The target is DsrT, a protein component of the dissimilatory sulfite reductase system, from an unclassified Terriglobia bacterium. Its site was a largely helical surface mixing hydrophobic and charged side chains, and the binder was a 92-residue minibinder that met it with two helices. All structures and binding effects described here were computed, not measured.

Target sequence: MQNLAQKRAAILEEWLERTLATYPSQTAGFFRNQKDRFRNPVGSTLKEGLATLLDEITGEMDLEKTRPAMESLVRMRAVQDFTAAQATSFVFALRQILNESSEGGCPAAWQTRIDSIALLAFDLYTKCREEIYQIKARAHRREVYVWERMSHRG

Starting binder: RKEEIIEDFKIRFKVLLEFIEEQIEEYKEKIKKIEEDADEDEDEEEIEEKVEEILIKSFMESMPLLIAFFAEFFNKLEEAEDEDDDEEEEEE

Predicted structure:
């Protein structure tokens, strides 16, 4: 019988693969395979974030660990031209992986935690997109202001 | 087609730089507080370790954003080149 520790590596590998599916295969390969965190900060961020989330979902569910991990993952995806579903769907992939990996399916307690993490992802993604929108709006207002000042100097 | 993609990414890149700058400002405030809270008799090496940890964290939160952004950009340029080639062949 395998325990969670033996299944952990396989679960994380599958979860990473599904998360990387939004990228072209060559790019996904680099993000998956380059181990040096300074040469591959994307891959490092994904691996560390997913590992933290899995450990907390199956363990203590410490928000002080899950929030920063989710924030790192979501901010990276928010700067890309993904749909909201593409940016956050990786959370739901875990439920499927755990159901396939667990005899008798994913425990109900873990499913509730996955739901909570999905809501957190939605909140953080929305916050990130709102911040990006406000930056765009401020940049536009600065351009209009400069133009108005130049127009009045004559 | 490719000109539109490039122009869009130029605009988004300016926004991305401001987004990253705002993230970095949070870390600059943390470093400032550590240095302000330090007494003269506090261990200088311990203070330097705290600052180094924050700088590494700032790097690990900023660089993935840049790399993910440019990965998308080059992918979209490649897709546009394939579409332009196919459209040109079909019209001929």
């Amino acid at each position: 019988m395998q325990n969670l520790a033996q299944k952990r590596a396989a679960i994380l590998e599958e979860w990473l693969e599904r998360t990387l599916a939004t990228y072209p295969s060559q790019t996904a390969g680099f993000f998956r395979n380059q181990k040096d965190r300074f040469r591959n900060p994307v891959g490092s961020t994904l691996k560390e974030g997913l590992a933290t989330l899995l450990d907390e979902i199956t363990g203590e569910m410490d928000l002080e660990k899950t929030r920063p991990a989710m924030e790192s993952l979501v901010r990276m995806r928010a700067v890309q031209d993904f749909t909201a579903a593409q940016a956050t769907s990786f959370v739901f992939a875990l439920r499927q992986i755990l159901n396939e990996s667990s005899e008798g399916g994913c425990p109900a307690a873990w499913q509730t935690r996955i739901d909570s993490i999905a809501l957190l992802a939605f909140d953080l993604y929305t916050k990130c997109r709102e911040e990006i929108y406000q930056i765009k709006a401020r940049a536009h207002r600065r351009e209009v202001y400069v133009w108005e000042r130049m127009s009045h100097r004559g | 087609r490719k000109e539109e993609i490039i122009e869009d990414f130029k605009i988004r890149f300016k926004v991305l730089l401001e987004f990253i700058e705002e993230q970095i400002e949070e870390y600059k405030e943390k470093i400032k507080k550590i240095e302000e809270d330090a007494d003269e008799d506090e261990d200088e090496e311990e203070i330097e370790e705290k600052v180094e940890e924050i700088l590494i964290k700032s790097f690990m939160e900023s660089m993935p954003l840049l790399i993910a952004f440019f990965a998308e950009f080059f992918n979209k340029l490649e897709e546009a080149e394939d579409e332009d080639d196919d459209e040109e062949e079909e019209e001929e």

Mutations were always in the binder, and each candidate was built on and compared with the current lead, the best design up to that point.

## Candidate 1: D8K, E22L, M63L

In helix 1, D8 had no steady contact, while E22 lay against target I135 and formed a salt bridge with target R138. M63, in helix 2, touched target P41. The bottom line was improved predicted binding, and this became the current lead.

K8 grazed target D81, L22 kept I135 without the salt bridge, and L63 stayed on P41. Leucine may suit the hydrophobic I135 better than glutamate, though no mutation was tested alone.

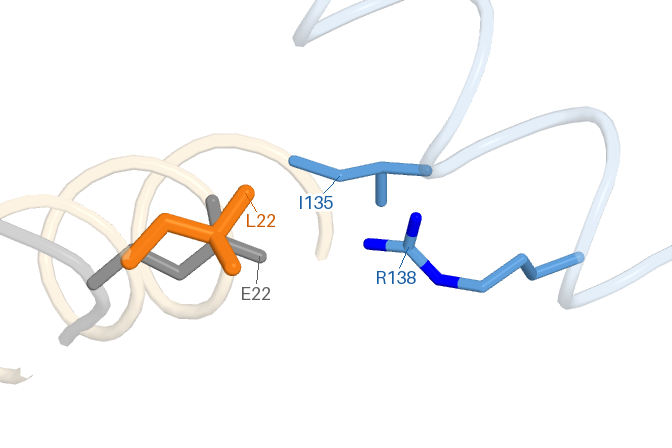
E22L beside target I135 and R138, with the old side chain gray, the new one orange and target residues blue. These views use one predicted model apiece and draw its polar contacts as dashes; the discussion ignores those that don't recur across predictions.

## Candidate 2: R12L, E26Q

In helix 1, R12 hydrogen-bonded to the backbone of target V79, and E26 sat near the like-charged target E131. Predicted affinity after these mutations was greatly reduced.

The model could not place the binder reliably. Leucine cannot make arginine's side-chain hydrogen bond, so an anchor may have been lost.

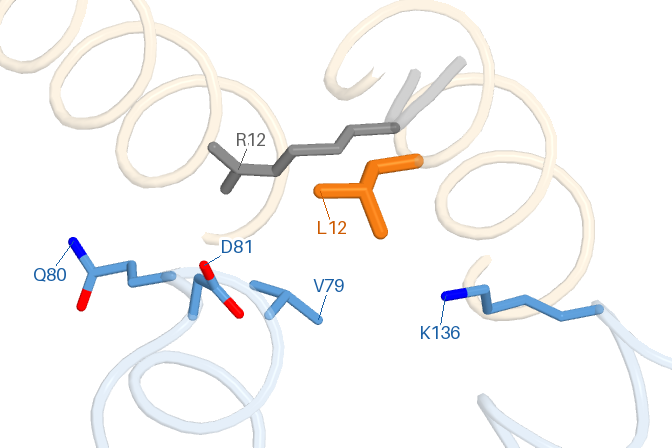
R12L with target V79, Q80, D81 and K136.

## Candidate 3: A71F

A71, in helix 2, only brushed target F31. The variant's modelled engagement with the target intensified, making it the current lead.

F71 reached target T27, F30 and F31. Its ring probably covered an aromatic patch that alanine had left exposed.

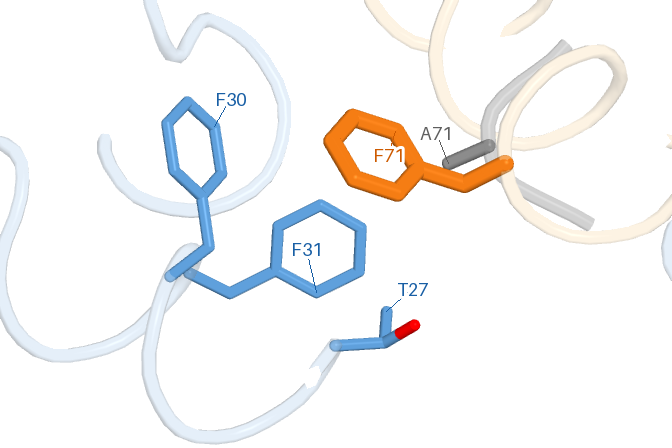
A71F with target T27, F30 and F31.

## Candidate 4: F13L, E26Q, K57R

F13 and K57 had no steady contacts, and E26 was near target E131. The expectation was that these mutations left binding about unchanged, so the lead stayed.

None of the new residues held a contact, and removing the like-charge pairing brought no evident gain. That E26Q was tolerated here pointed to R12L as the likelier problem in candidate 2.

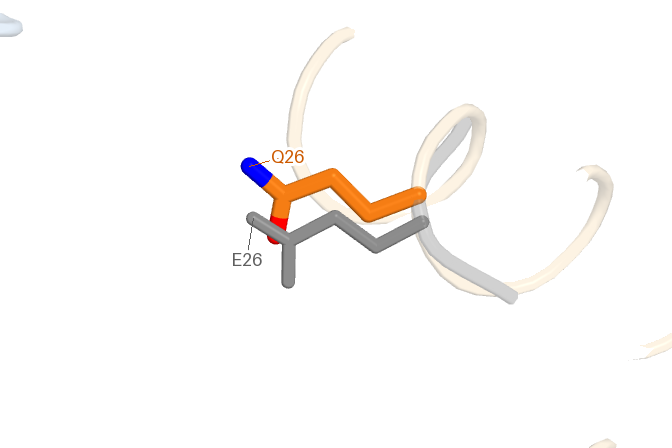
E26Q, with no target residue close enough to draw.

## Candidate 5: V15I

V15, in helix 1, rested on target I135 and K136. The prediction came down to essentially unaffected binding, and V15I was not kept.

I15 touched the same pair, so its extra carbon apparently added little.

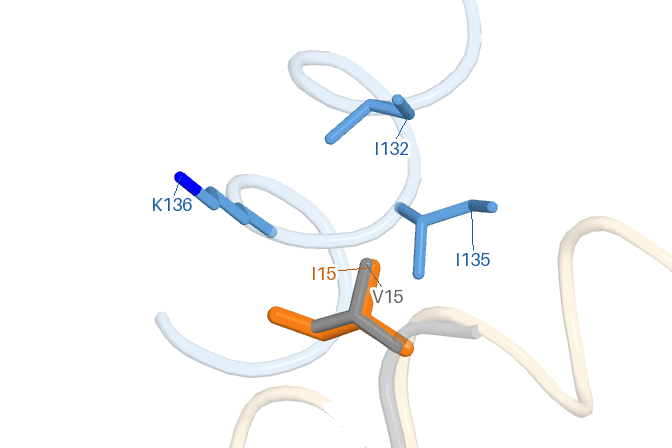
V15I with target I132, I135 and K136.

## Candidate 6: L65F, E72Q

In helix 2, L65 contacted target M76 and V79, while E72 hydrogen-bonded to the backbone of target D81 despite their like charges. Computed affinity fell sharply.

F65 added target R75, and Q72 shifted to the backbone of target Q80. Binder R12 traded its V79 hydrogen bond for a salt bridge with D81, and binder F19 lost target I132. Either a bulky ring or the altered bonding could have unsettled helix 1.

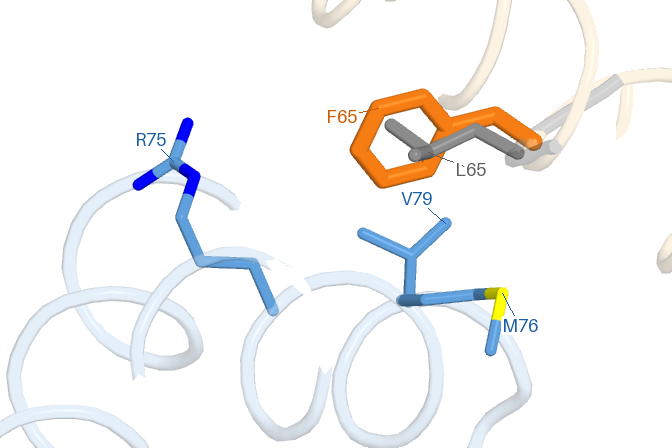
L65F with target R75, M76 and V79.

## Candidate 7: N75H

N75, in helix 2, hydrogen-bonded to target T27. Predicted engagement remained roughly steady, and the lead was retained.

H75 leaned on target P24 instead, perhaps exchanging one modest contact for another.

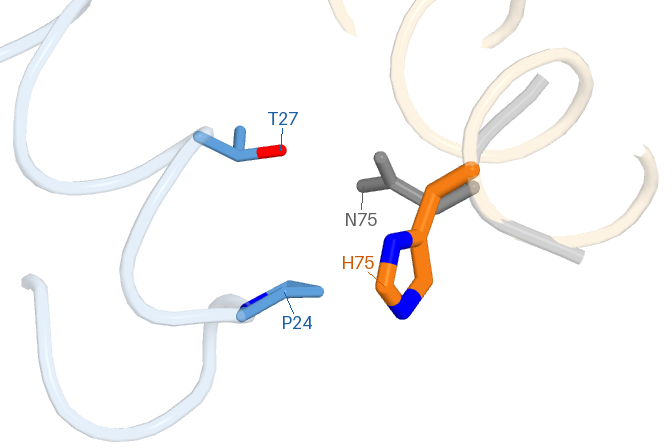
N75H with target P24 and T27.

## Candidate 8: F71H

F71 covered target T27, F30 and F31. The calculation suggested that F71H weakened binding.

H71 reached all three, but its smaller, more polar ring was probably a poorer partner for the two phenylalanines.

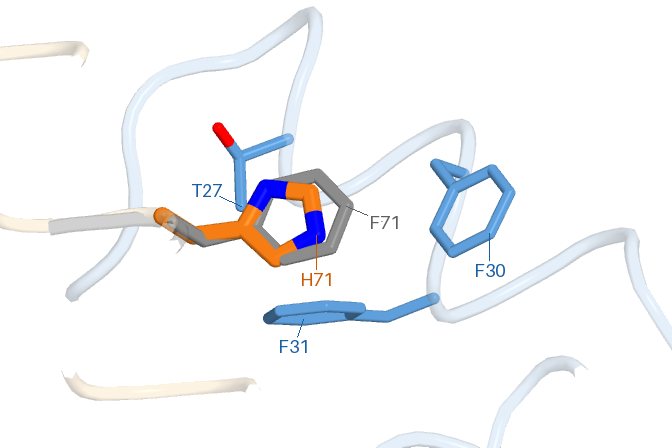
F71H with target T27, F30 and F31.

## Candidate 9: Q23T, D41G, E88G

Q23, in helix 1, hydrogen-bonded to target R75. Binder D41, in a loop, and E88, in helix 2, had no steady contacts. The net result was poorer predicted binding.

T23 kept the hydrogen bond and neither glycine engaged the target, so the contacts did not explain the drop. The glycines may have loosened the binder's fold.

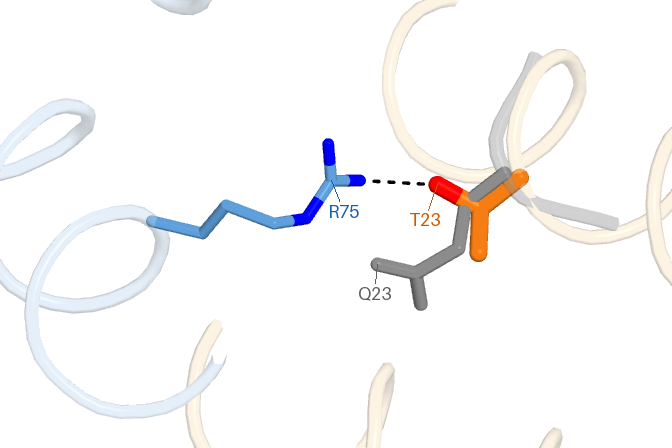
Q23T with target R75.

## Candidate 10: P64A, L65I

In helix 2, P64 sat against target P41, V42 and M76, and L65 against target M76 and V79. Modelled affinity improved, and the pair entered the current lead.

A64 kept P41 and V42, and I65 kept M76. Binder L22 gained target E131, M60 regained target P41, and E61 hydrogen-bonded to target S72. Replacing a proline may have let the helix settle better, though its effect could not be separated from that of L65I.

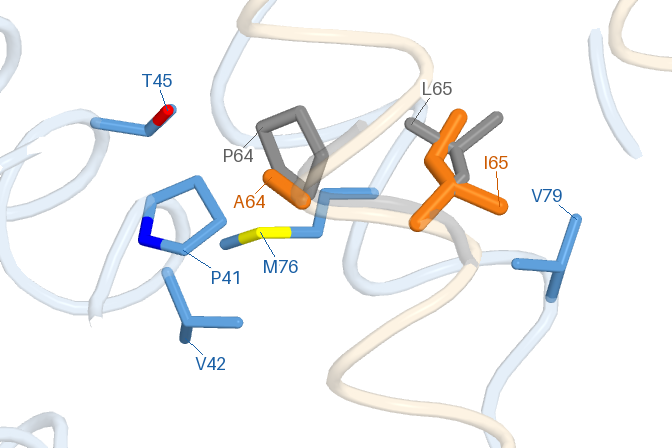
P64A and L65I with target P41, V42, T45, M76 and V79.

## Candidate 11: F71L

F71 still spanned target T27, F30 and F31. With leucine there, predicted engagement faded.

L71 reached only F31. Together with the histidine result, this suggested that the patch needed both breadth and a nonpolar surface.

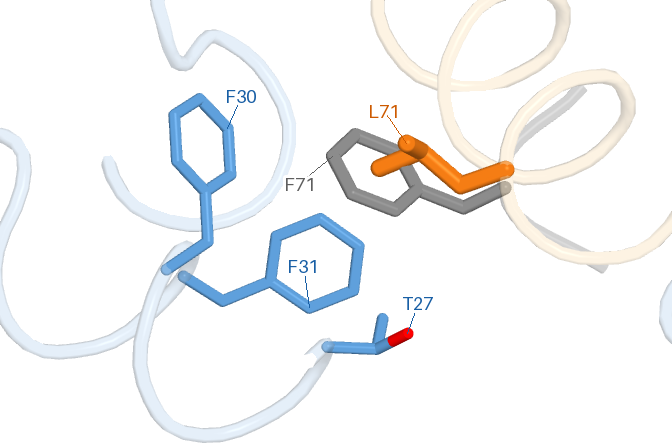
F71L with target T27, F30 and F31.

## Candidate 12: L16A, Q23R, A68M

L16, in helix 1, touched target V79, Q23 hydrogen-bonded to target R75, and A68, in helix 2, lay against target Q80. These mutations were expected to weaken binding severely.

No dependable complex emerged. Alanine may have left a gap, arginine may have repelled R75, or methionine may have crowded a tight spot.

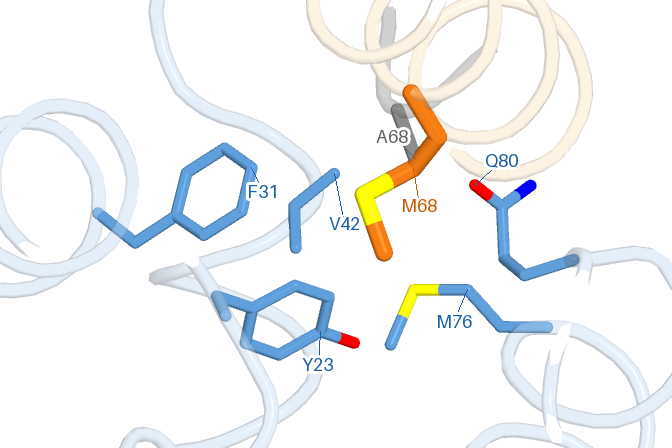
A68M with target Y23, F31, V42, M76 and Q80.

## Candidate 13: E18K, F19G, F71Y

In helix 1, E18 touched target I135 and formed salt bridges with target R138 and R142, while F19 contacted target R75, V79, C128, E131 and I132. F71 occupied the aromatic patch. The upshot was far poorer predicted binding.

The binder's placement became uncertain. Reversing a charge beside two arginines and removing a central ring were both plausible causes, and the tyrosine could not be judged separately.

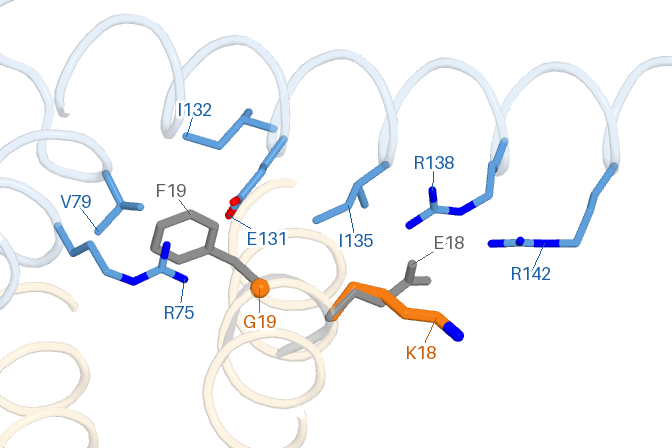
F19G and E18K, overlaid on the earlier design's pose, with target R75, V79, E131, I132, I135, R138 and R142.

## Candidate 14: L16M

L16 rested on target V79. Computed affinity after L16M was about the same, and leucine stayed.

M16 made the same contact, suggesting that either hydrophobic side chain could serve.

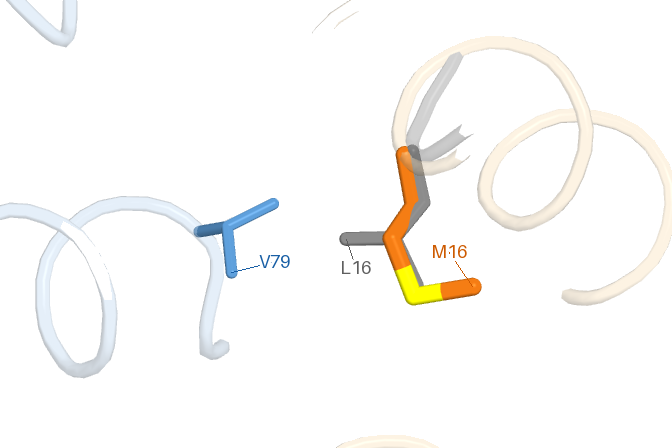
L16M with target V79.

## Candidate 15: K57R, I67S

In helix 2, K57 now hydrogen-bonded to target S72, and I67 touched target P41 and V42. Modelled engagement strengthened, giving a new current lead.

R57 lay against target P68 and hydrogen-bonded to its backbone, while S67 kept only P41. Binder Q23 gained a hydrogen bond to target E131, and E26 a salt bridge to target R75. This wider polar network may explain the gain. K57R had brought no evident benefit in candidate 4, so I67S or the intervening changes may have mattered.

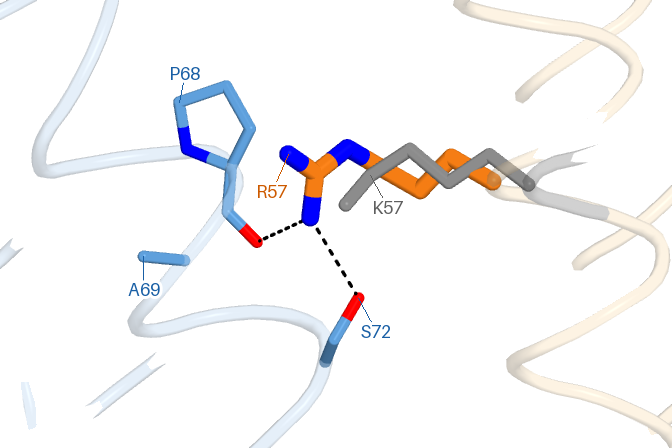
K57R with target P68, A69 and S72.

## Candidate 16: V15I

V15 still touched target I135 and K136 in the updated lead. The forecast was that V15I left binding largely unchanged, and it was set aside.

I15 again reproduced valine's contacts, so the two appeared interchangeable.

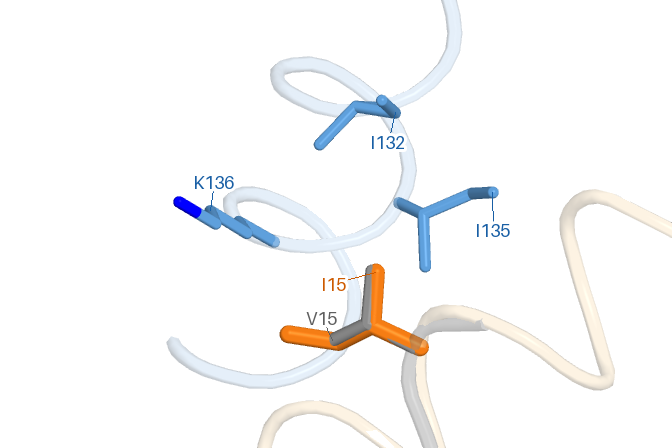
V15I with target I132, I135 and K136.

## Candidate 17: Q23T, F74K

Q23 lay against target R75 and hydrogen-bonded to it and to target E131. F74, in helix 2, had no steady contact. On balance, predicted binding was unaffected, and neither mutation was kept.

T23 still touched R75 but lost both hydrogen bonds, and K74 made no lasting contact. Those bonds seemed dispensable, which also cast suspicion on the glycines in candidate 9.

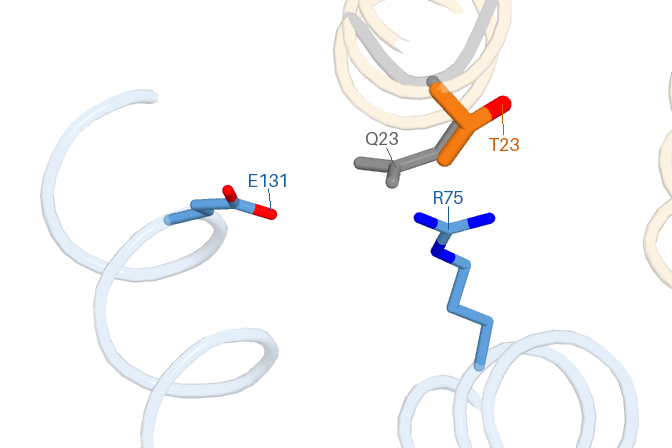
Q23T with target R75 and E131.

## Candidate 18: E61R, I65V, E72L

In helix 2, E61 hydrogen-bonded to target S72 and formed a salt bridge with target R75. I65 touched target M76, and E72 bonded to the backbone of target D81. Predicted affinity was reduced.

R61 paired with target E71 instead of R75, V65 moved to target R75 and V79, and L72 touched target Q80 and D81 without a hydrogen bond. Binder Q23 lost its bond to E131, and E26 its bridge to R75. As in candidate 6, which also changed positions 65 and 72, R12 gave up the V79 backbone for D81. Removing E72's charge may have freed R12 to switch partners.

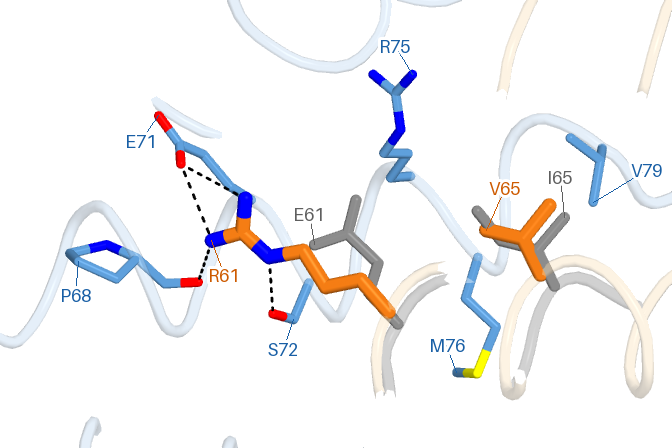
E61R and I65V with target P68, E71, S72, R75, M76 and V79.

## The final design

Candidate 15 was the best overall, with a confidently modelled interface and far better predicted binding than the start. It carried D8K, E22L, K57R, M63L, P64A, L65I, I67S and A71F.

Final binder: RKEEIIEKFKIRFKVLLEFIELQIEEYKEKIKKIEEDADEDEDEEEIEEKVEEILIRSFMESLAILSAFFFEFFNKLEEAEDEDDDEEEEEE

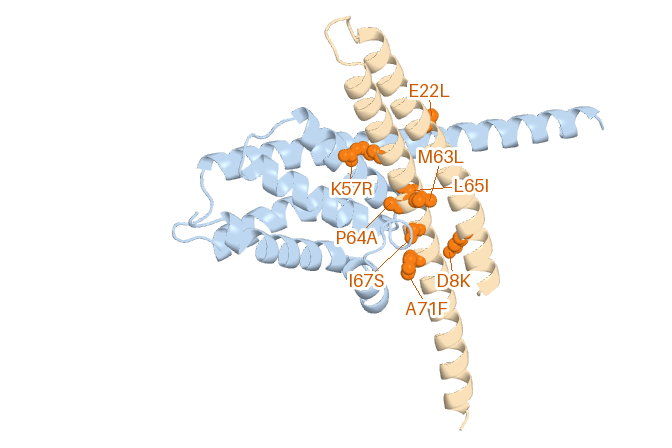
The final complex, with the target pale blue, the binder pale orange and side chains that differ from the start as orange spheres.

## What the target wants

The predictions favored a hydrophobic core edged by polar contacts. The clearest preference was phenylalanine at binder position 71, over target T27, F30 and F31, where alanine, histidine and leucine all fared worse. On helix 1, the core took F19 near target V79 and I132, valine or isoleucine at 15, leucine or methionine at 16, and L22 on target I135. On helix 2, L63, A64, I65 and S67 lined target P41, V42 and M76.

The favored polar arrangement put binder R12 and E72 on the backbones of target V79 and D81, E18 beside target R138 and R142, E26 and E61 beside target R75, and R57 at target P68.

The predictions argued against replacing R12 or E72, placing positive charges opposite the target's arginines, shrinking 16 or 19, adding bulk at 65 or 68, and introducing glycines. These cautions came from combined mutations and were less certain than the preference at 71.